Designing a minibinder against an AraC family regulator

The target is an AraC family transcriptional regulator from an unclassified Bradyrhizobium, possibly just one domain of it.

Target sequence: MVMRFRELIEQHYRDHPPLGFYARKLGVTTARLNSCCRVTTGRSSLALINDRLLTEAKRSLLYSDMTVNEIGVALGYDDAAYFNRFFSRRVGLPPGRFRDTPYLGTAEVDRVHWIKLEL

Starting minibinder, 64 residues: DSGKLFDEKEAREVIKKISKNKSFSPEQLELLLKLYFKKNPGKPATRSELYTAVDSFSDWLEAQ

Modelled complex:
């Protein structure tokens, strides 16, 4: 299942389809898809999707001549602000700064210091 | 940020728009809306607060 999920991500990640799209293509619920991803990879289904977007953003910043705005559009972000926010929160640097000084981007993102969602 | 405060109806639409690029399932989007307005009944919201709510929920989902 996870191999097919990764293949579907590769085909569709730029389109930002909801998790339900992938679950339907795989013939499972979103809950089952998430459980399978957790068991197989240690990562949630949503994390796998976002990992692919981030990997492609970094590749484009480091190995292409595309502007930051062009990269955001190519990744399916309707608004450059959404792409900038996505990248900055995960990498700790704005995309333009990451391109110029990638060694300042850190794996220790403050996301482990996440805001508790109170019910 | 224009400093605009969004009433509940407006905030609901803004959350849906922000969530467009988050790959939430329909059930996850409904849960976000339910939890946000349960915690913030009748409170006007800034755009920044709505972004923060969506991003926090997304981070929580990724950790599940």
């Amino acid at each position: 299942m996870v191999m097919r999920f990764r293949e579907l991500i590769e085909q569709h990640y730029r389109d930002h389809p909801p998790l339900g799209f992938y679950a339907r293509k795989l013939g499972v619920t979103t809950a089952r898809l998430n459980s399978c991803c957790r068991v197989t990879t240690g990562r949630s289904s949503l994390a796998l999707i976002n990992d692919r977007l981030l990997t492609e953003a970094k590749r484009s910043l480091l190995y292409s001549d595309m502007t930051v705005n062009e990269i955001g559009v190519a990744l399916g972000y309707d608004d450059a602000a959404y792409f900038n926010r996505f990248f900055s929160r995960r990498v700790g640097l704005p995309p333009g700064r990451f391109r110029d000084t990638p060694y300042l981007g850190t794996a220790e993102v403050d996301r482990v210091h996440w805001i508790k969602l109170e019910l | 940020d224009s400093g605009k405060l969004f009433d509940e109806k407006e905030a609901r639409e803004v959350i849906k728009k922000i969530s467009k690029n988050k790959s939430f399932s329909p059930e996850q989007l409904e849960l976000l809306l339910k939890l946000y307005f349960k915690k913030n009944p009748g409170k006007p919201a800034t755009r920044s607060e709505l972004y923060t709510a969506v991003d926090s929920f997304s981070d929580w989902l990724e950790a599940q």

The site spans several target helices and loops. It includes basic Arg85, Arg89 and Arg90, acidic Asp78 and Asp79, and the packing surfaces of His16, Leu46, Tyr77 and Tyr82.

All structures and binding outcomes here are predictions, with no measurements behind them. Each trial makes one or more swaps in the parent sequence, meaning the best binder so far.

Trial 1. Q: Is my colleague right that Gln28→Met + Glu62→Asp + Gln64→Glu binds more poorly than the parent sequence? A: Yes, predicted binding is far poorer. Binder Glu62, in helix 3, ordinarily forms a salt bridge with target Arg90 and a hydrogen bond with Asn50, but the variant has no reliable placement. The shorter Asp may fail to reach those partners, though the effects of the three swaps cannot be separated.

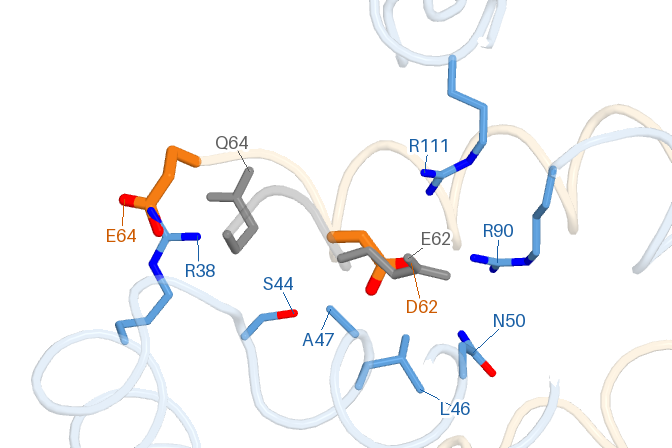
Glu62→Asp and Gln64→Glu are overlaid on the parent's pose near target Arg38, Asn50 and Arg90, with old side chains gray, new ones orange and target residues blue. Here and below, any dashes link polar atoms that lie close in one sampled model; a bond that most other predictions lack is treated as absent in the text.

Trial 2. Q: How does Phe57→Ile compare with the parent sequence? A: It is predicted to underperform. Binder Phe57, in helix 3, only grazes target Leu117, yet the variant's docking is uncertain. So small a contact hardly explains the result; the ring may support the binder's own fold.

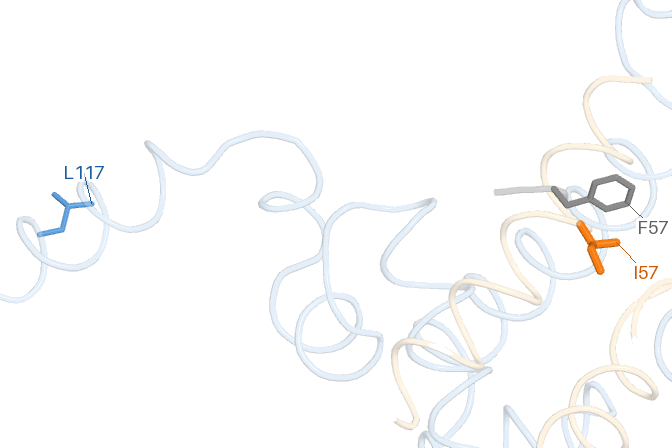
Phe57→Ile is shown with target Leu117.

Trial 3. Q: How does binding shift, if at all, with Ile18→Val + Gln28→Glu + Asp59→Asn? A: Predicted binding shifts downward, with no dependable pose. Binder Ile18 and Gln28 scarcely reach the target, whereas Asp59, in helix 3, pairs with target Arg89. Losing that charge is a plausible cause, but it is not tested alone.

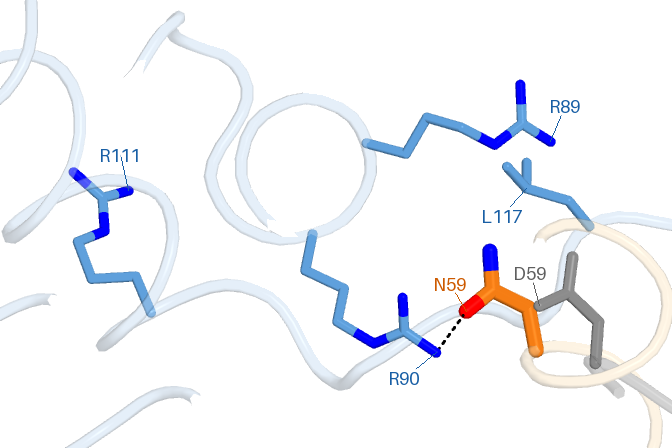
Asp59→Asn is shown with target Arg89 and Arg90.

Trial 4. Q: Does Leu61→Tyr weaken binding, as my colleague thinks? A: Yes, the predicted loss is large. Binder Leu61, in helix 3, rests against target Leu46, and the Tyr variant finds no convincing fit. This nonpolar contact may not accommodate a larger ring with a polar tip.

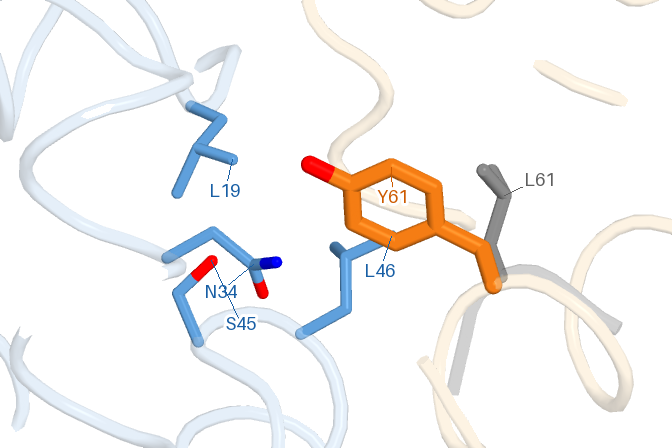
Leu61→Tyr is shown with target Leu19, Asn34 and Leu46.

Trial 5. Q: How does Asn21→Tyr fare against the parent sequence? A: It is predicted to outperform it and is carried forward. Binder Asn21, in helix 1, lies against target His16 and Tyr77. Tyr keeps those contacts, extends to target Asp79 and Tyr82, and hydrogen-bonds with Asp78 and the Asp78–Asp79 backbone, while its own backbone bonds to His16. The ring probably fills space that Asn leaves open, bringing a hydroxyl to the acidic loop.

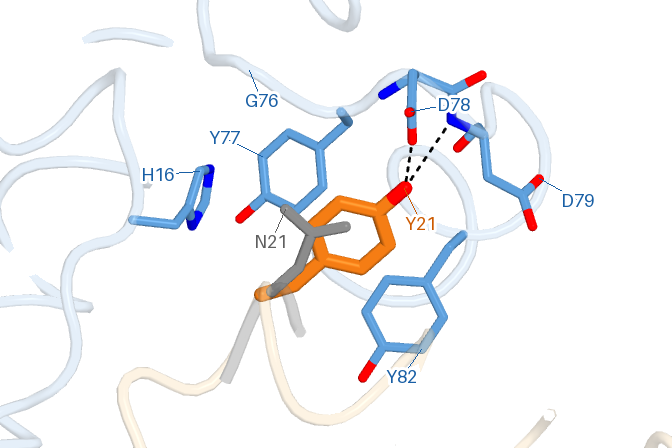
Asn21→Tyr is shown with target His16, Tyr77, Asp78, Asp79 and Tyr82.

Trial 6. Q: Which way, if either, does Leu32→Glu move binding? A: Computed binding falls sharply. Binder Leu32, in helix 2, has no persistent target contact, so the interface does not explain the variant's uncertain placement. A charge here might disturb packing between the binder's helices.

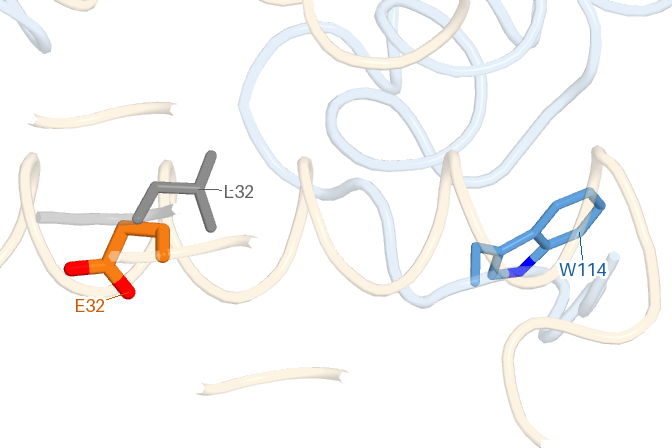
Leu32→Glu is shown with target Trp114.

Trial 7. Q: My colleague expects Asp55→Asn to bind more poorly; do you agree? A: Yes, it is predicted to bind far more poorly. Binder Asp55, in helix 3, forms salt bridges with target Arg85 and Arg89 and a hydrogen bond with Tyr82. Asn is similar in size but neutral, and it yields no reliable complex, suggesting that the negative charge matters.

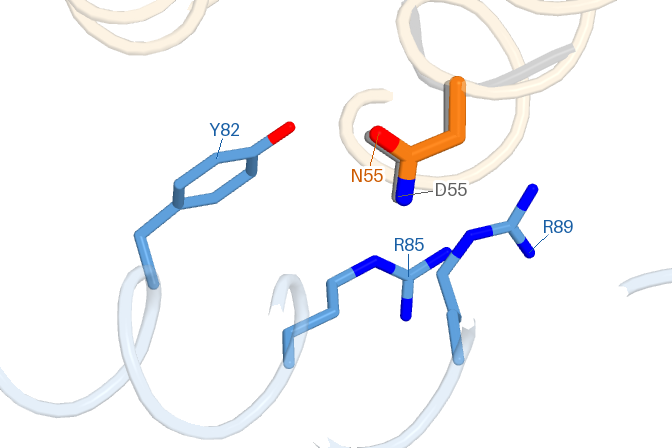
Asp55→Asn is overlaid on the parent's pose near target Tyr82, Arg85 and Arg89.

Trial 8. Q: How would you rate Lys20→Trp against the parent sequence? A: It is expected to underperform. In helix 1, the Lys salt bridge to target Asp78 gives way to packing and a hydrogen bond with target His16. Binder Lys17 takes over the bridge, but binder Glu62 loses its contacts with target Ser44 and Leu46. The bulky ring may gain its local contact by displacing the binder elsewhere.

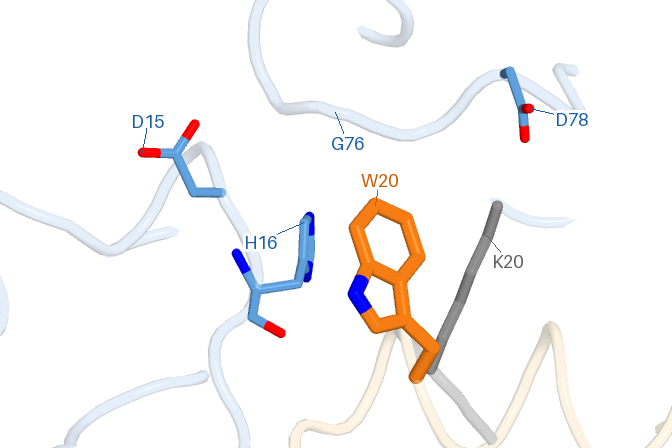
Lys20→Trp is shown with target Asp15, His16 and Asp78.

Trial 9. Q: Can you tell me whether binding shifts with Tyr21→Arg? A: It shifts far downward in the prediction. The binder's Tyr contacts with target His16, Tyr82 and the acidic loop give way to an uncertain pose. Although Arg could complement the nearby acids, Tyr beats both Arg and Asn, which points to its ring and hydroxyl.

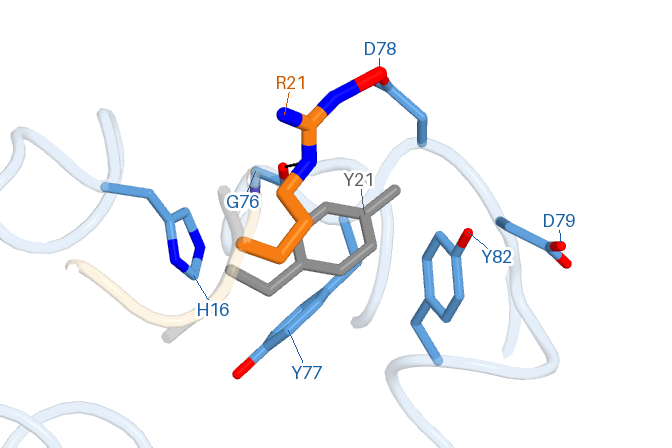
Tyr21→Arg is shown with target His16, Asp78, Asp79 and Tyr82.

Trial 10. Q: Is Phe24→Val a poorer binder, as my colleague suspects? A: No, predicted binding is comparable, and the parent sequence stays. Either side chain in this binder loop just brushes target Pro18, so the ring apparently adds little. Elsewhere, binder Tyr51 gains contact with target Ala81, while binder Lys20 loses its salt bridge.

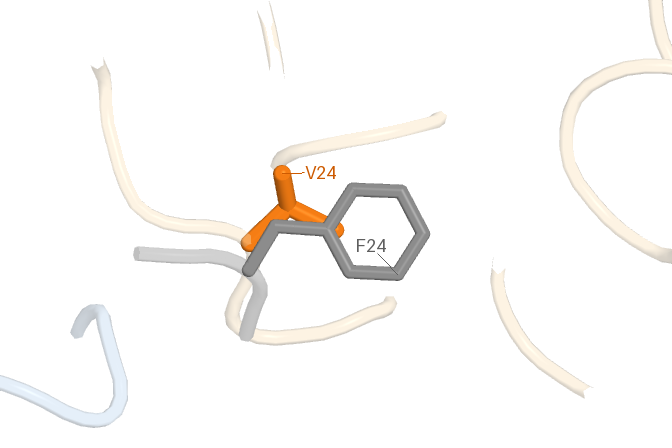
Phe24→Val is shown with no target residue close enough to draw.

Trial 11. Q: How does Ile18→Leu + Pro26→Asp + Ala63→Lys compare with the parent sequence? A: It is predicted to outperform it by far, and all three swaps are kept. In helix 1, Leu18 lies against target Tyr82 as Ile did. Binder position 26 still has no lasting contact, and position 63 loses a backbone hydrogen bond to target Arg38. Binder Lys20 now bonds to the backbone of target Asp15 and His16, leaving Asp78 to binder Lys17. Helix 1 may sit better, but no single swap can be credited.

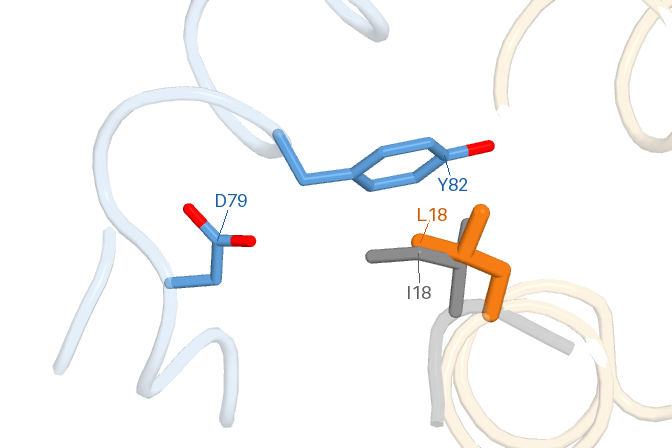
Ile18→Leu is shown with target Asp79 and Tyr82.

Trial 12. Q: What shift, if any, follows Thr52→Asp + Asp55→Met + Glu62→Tyr? A: Modelled binding drops steeply, with no trustworthy pose. Helix 3 loses the acids that pair with target Arg85, Arg89 and Arg90. A new acid at binder position 52, where Thr skims target Arg85, apparently cannot compensate. This agrees with trial 7, though each swap's share is unknown.

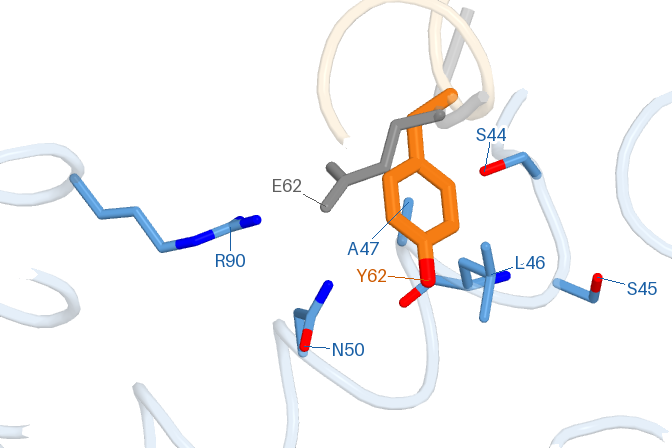
Glu62→Tyr is overlaid on the parent's pose near target Leu46, Asn50 and Arg90.

Trial 13. Q: Is my colleague correct that Lys4→Glu weakens binding? A: No, computed binding is about the same, and the swap is not kept. Neither residue in this binder loop holds a target contact, which probably explains why reversing the charge is tolerated.

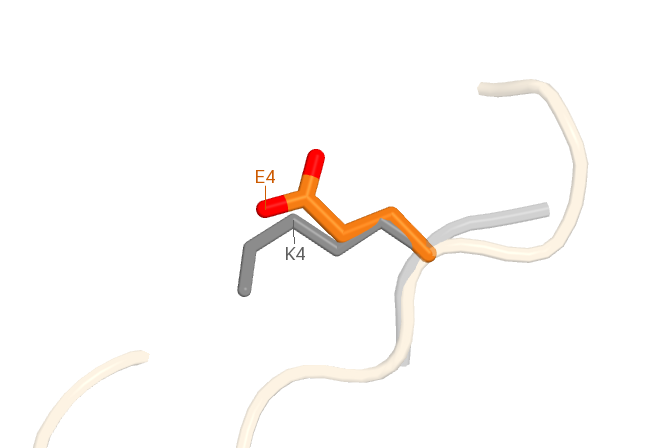
Lys4→Glu is shown with no target residue in drawing range.

Trial 14. Q: How does Ser25→Leu measure up to the parent sequence? A: It is predicted to underperform badly. Binder Ser25 sits in a loop, lightly touching target Pro18, Leu19, Gly20 and Thr30. The Leu variant cannot be placed reliably, perhaps because this spot has room only for a small side chain.

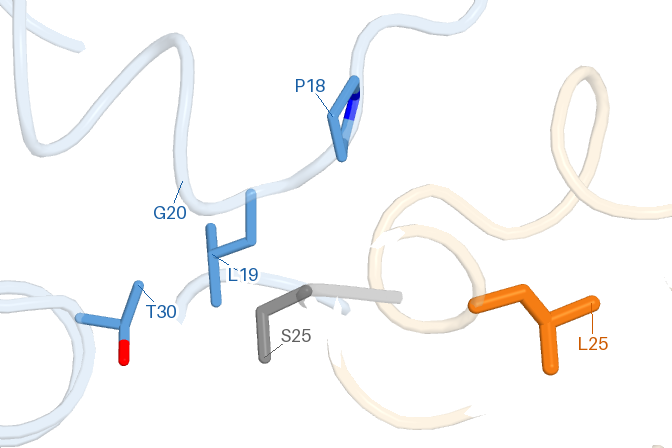
Ser25→Leu is overlaid on the parent's pose near target Pro18, Leu19, Gly20 and Thr30.

Trial 15. Q: Does binding shift with Lys22→Ala, and which way? A: Predicted binding shifts upward, and the swap is kept. Binder Lys22, in helix 1, packs and hydrogen-bonds with target Tyr82 but brings positive charge close to target Arg89 and Arg90. Ala only grazes target Leu46 and Tyr82. Some polar contacts disappear, while binder Tyr51 gains packing against target Asp79 and Ala81, and binder Thr52 bonds to target Arg85. Relief of charge repulsion plausibly outweighs the losses.

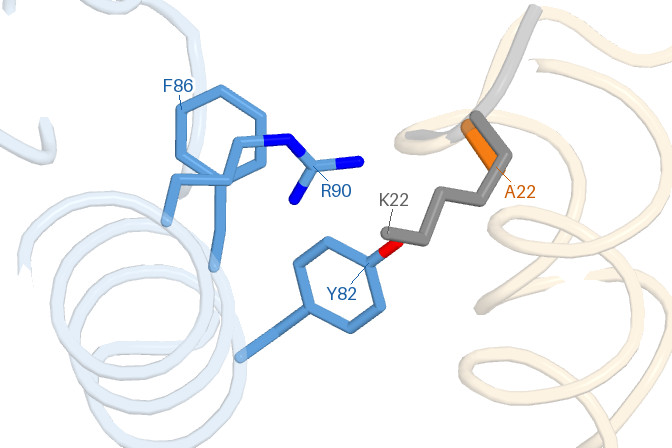
Lys22→Ala is shown with target Tyr82, Phe86 and Arg90.

Trial 16. Q: Does Phe24→Val + Tyr51→Glu + Lys63→Gln bind more poorly, as my colleague believes? A: Yes, predicted binding is poorer. In helix 3, Glu51 gains a salt bridge with target Arg85 but gives up Tyr's contacts with target Asp79, Ala81 and Tyr82. Binder position 24 remains peripheral, and Gln63 adds a backbone bond to target Arg38. The missing Tyr ring is the likeliest cause, although that swap is not isolated.

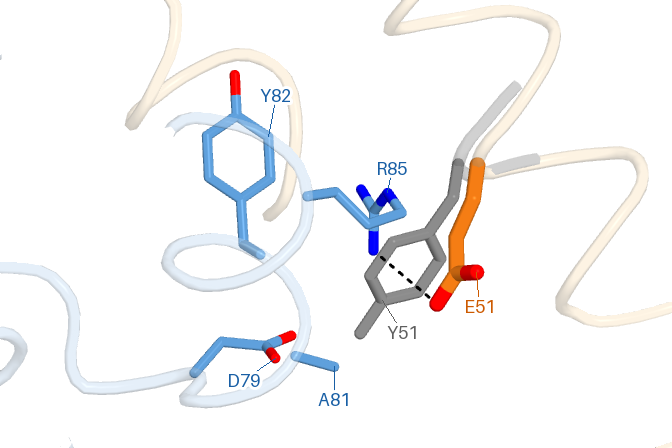
Tyr51→Glu is shown with target Asp79, Ala81, Tyr82 and Arg85.

The best design carries Ile18→Leu + Asn21→Tyr + Lys22→Ala + Pro26→Asp + Ala63→Lys. It is predicted to bind far better than the start, with a confidently modelled interface.

Final sequence: DSGKLFDEKEAREVIKKLSKYASFSDEQLELLLKLYFKKNPGKPATRSELYTAVDSFSDWLEKQ

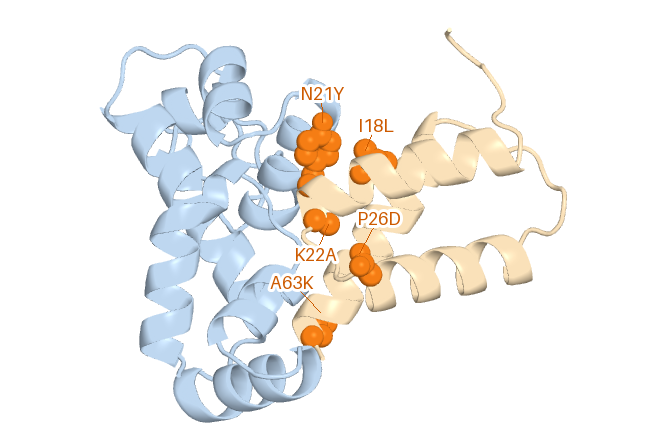
The final complex shows the target in pale blue and the binder in pale orange, with side chains that differ from the start as orange spheres.

The predictions favor a binder whose helix 3 presents acids to the target's arginines: Asp55 to Arg85 and Arg89, Asp59 to Arg89, and Glu62 to Arg90. Of these acids, only Asp55 is tested alone. They also favor binder Tyr21 against the target's acidic loop and, less certainly, Tyr51, with both rings meeting target Tyr82. Binder Leu61 suits target Leu46, while small, uncharged residues do better at binder positions 22 and 25. The predictions argue against neutralizing the acids, placing positive charge beside target Arg89 and Arg90, or adding bulk at binder positions 20, 25 and 61. They also favor keeping the binder's hydrophobic Leu32 and Phe57, even though these make little or no contact with the target.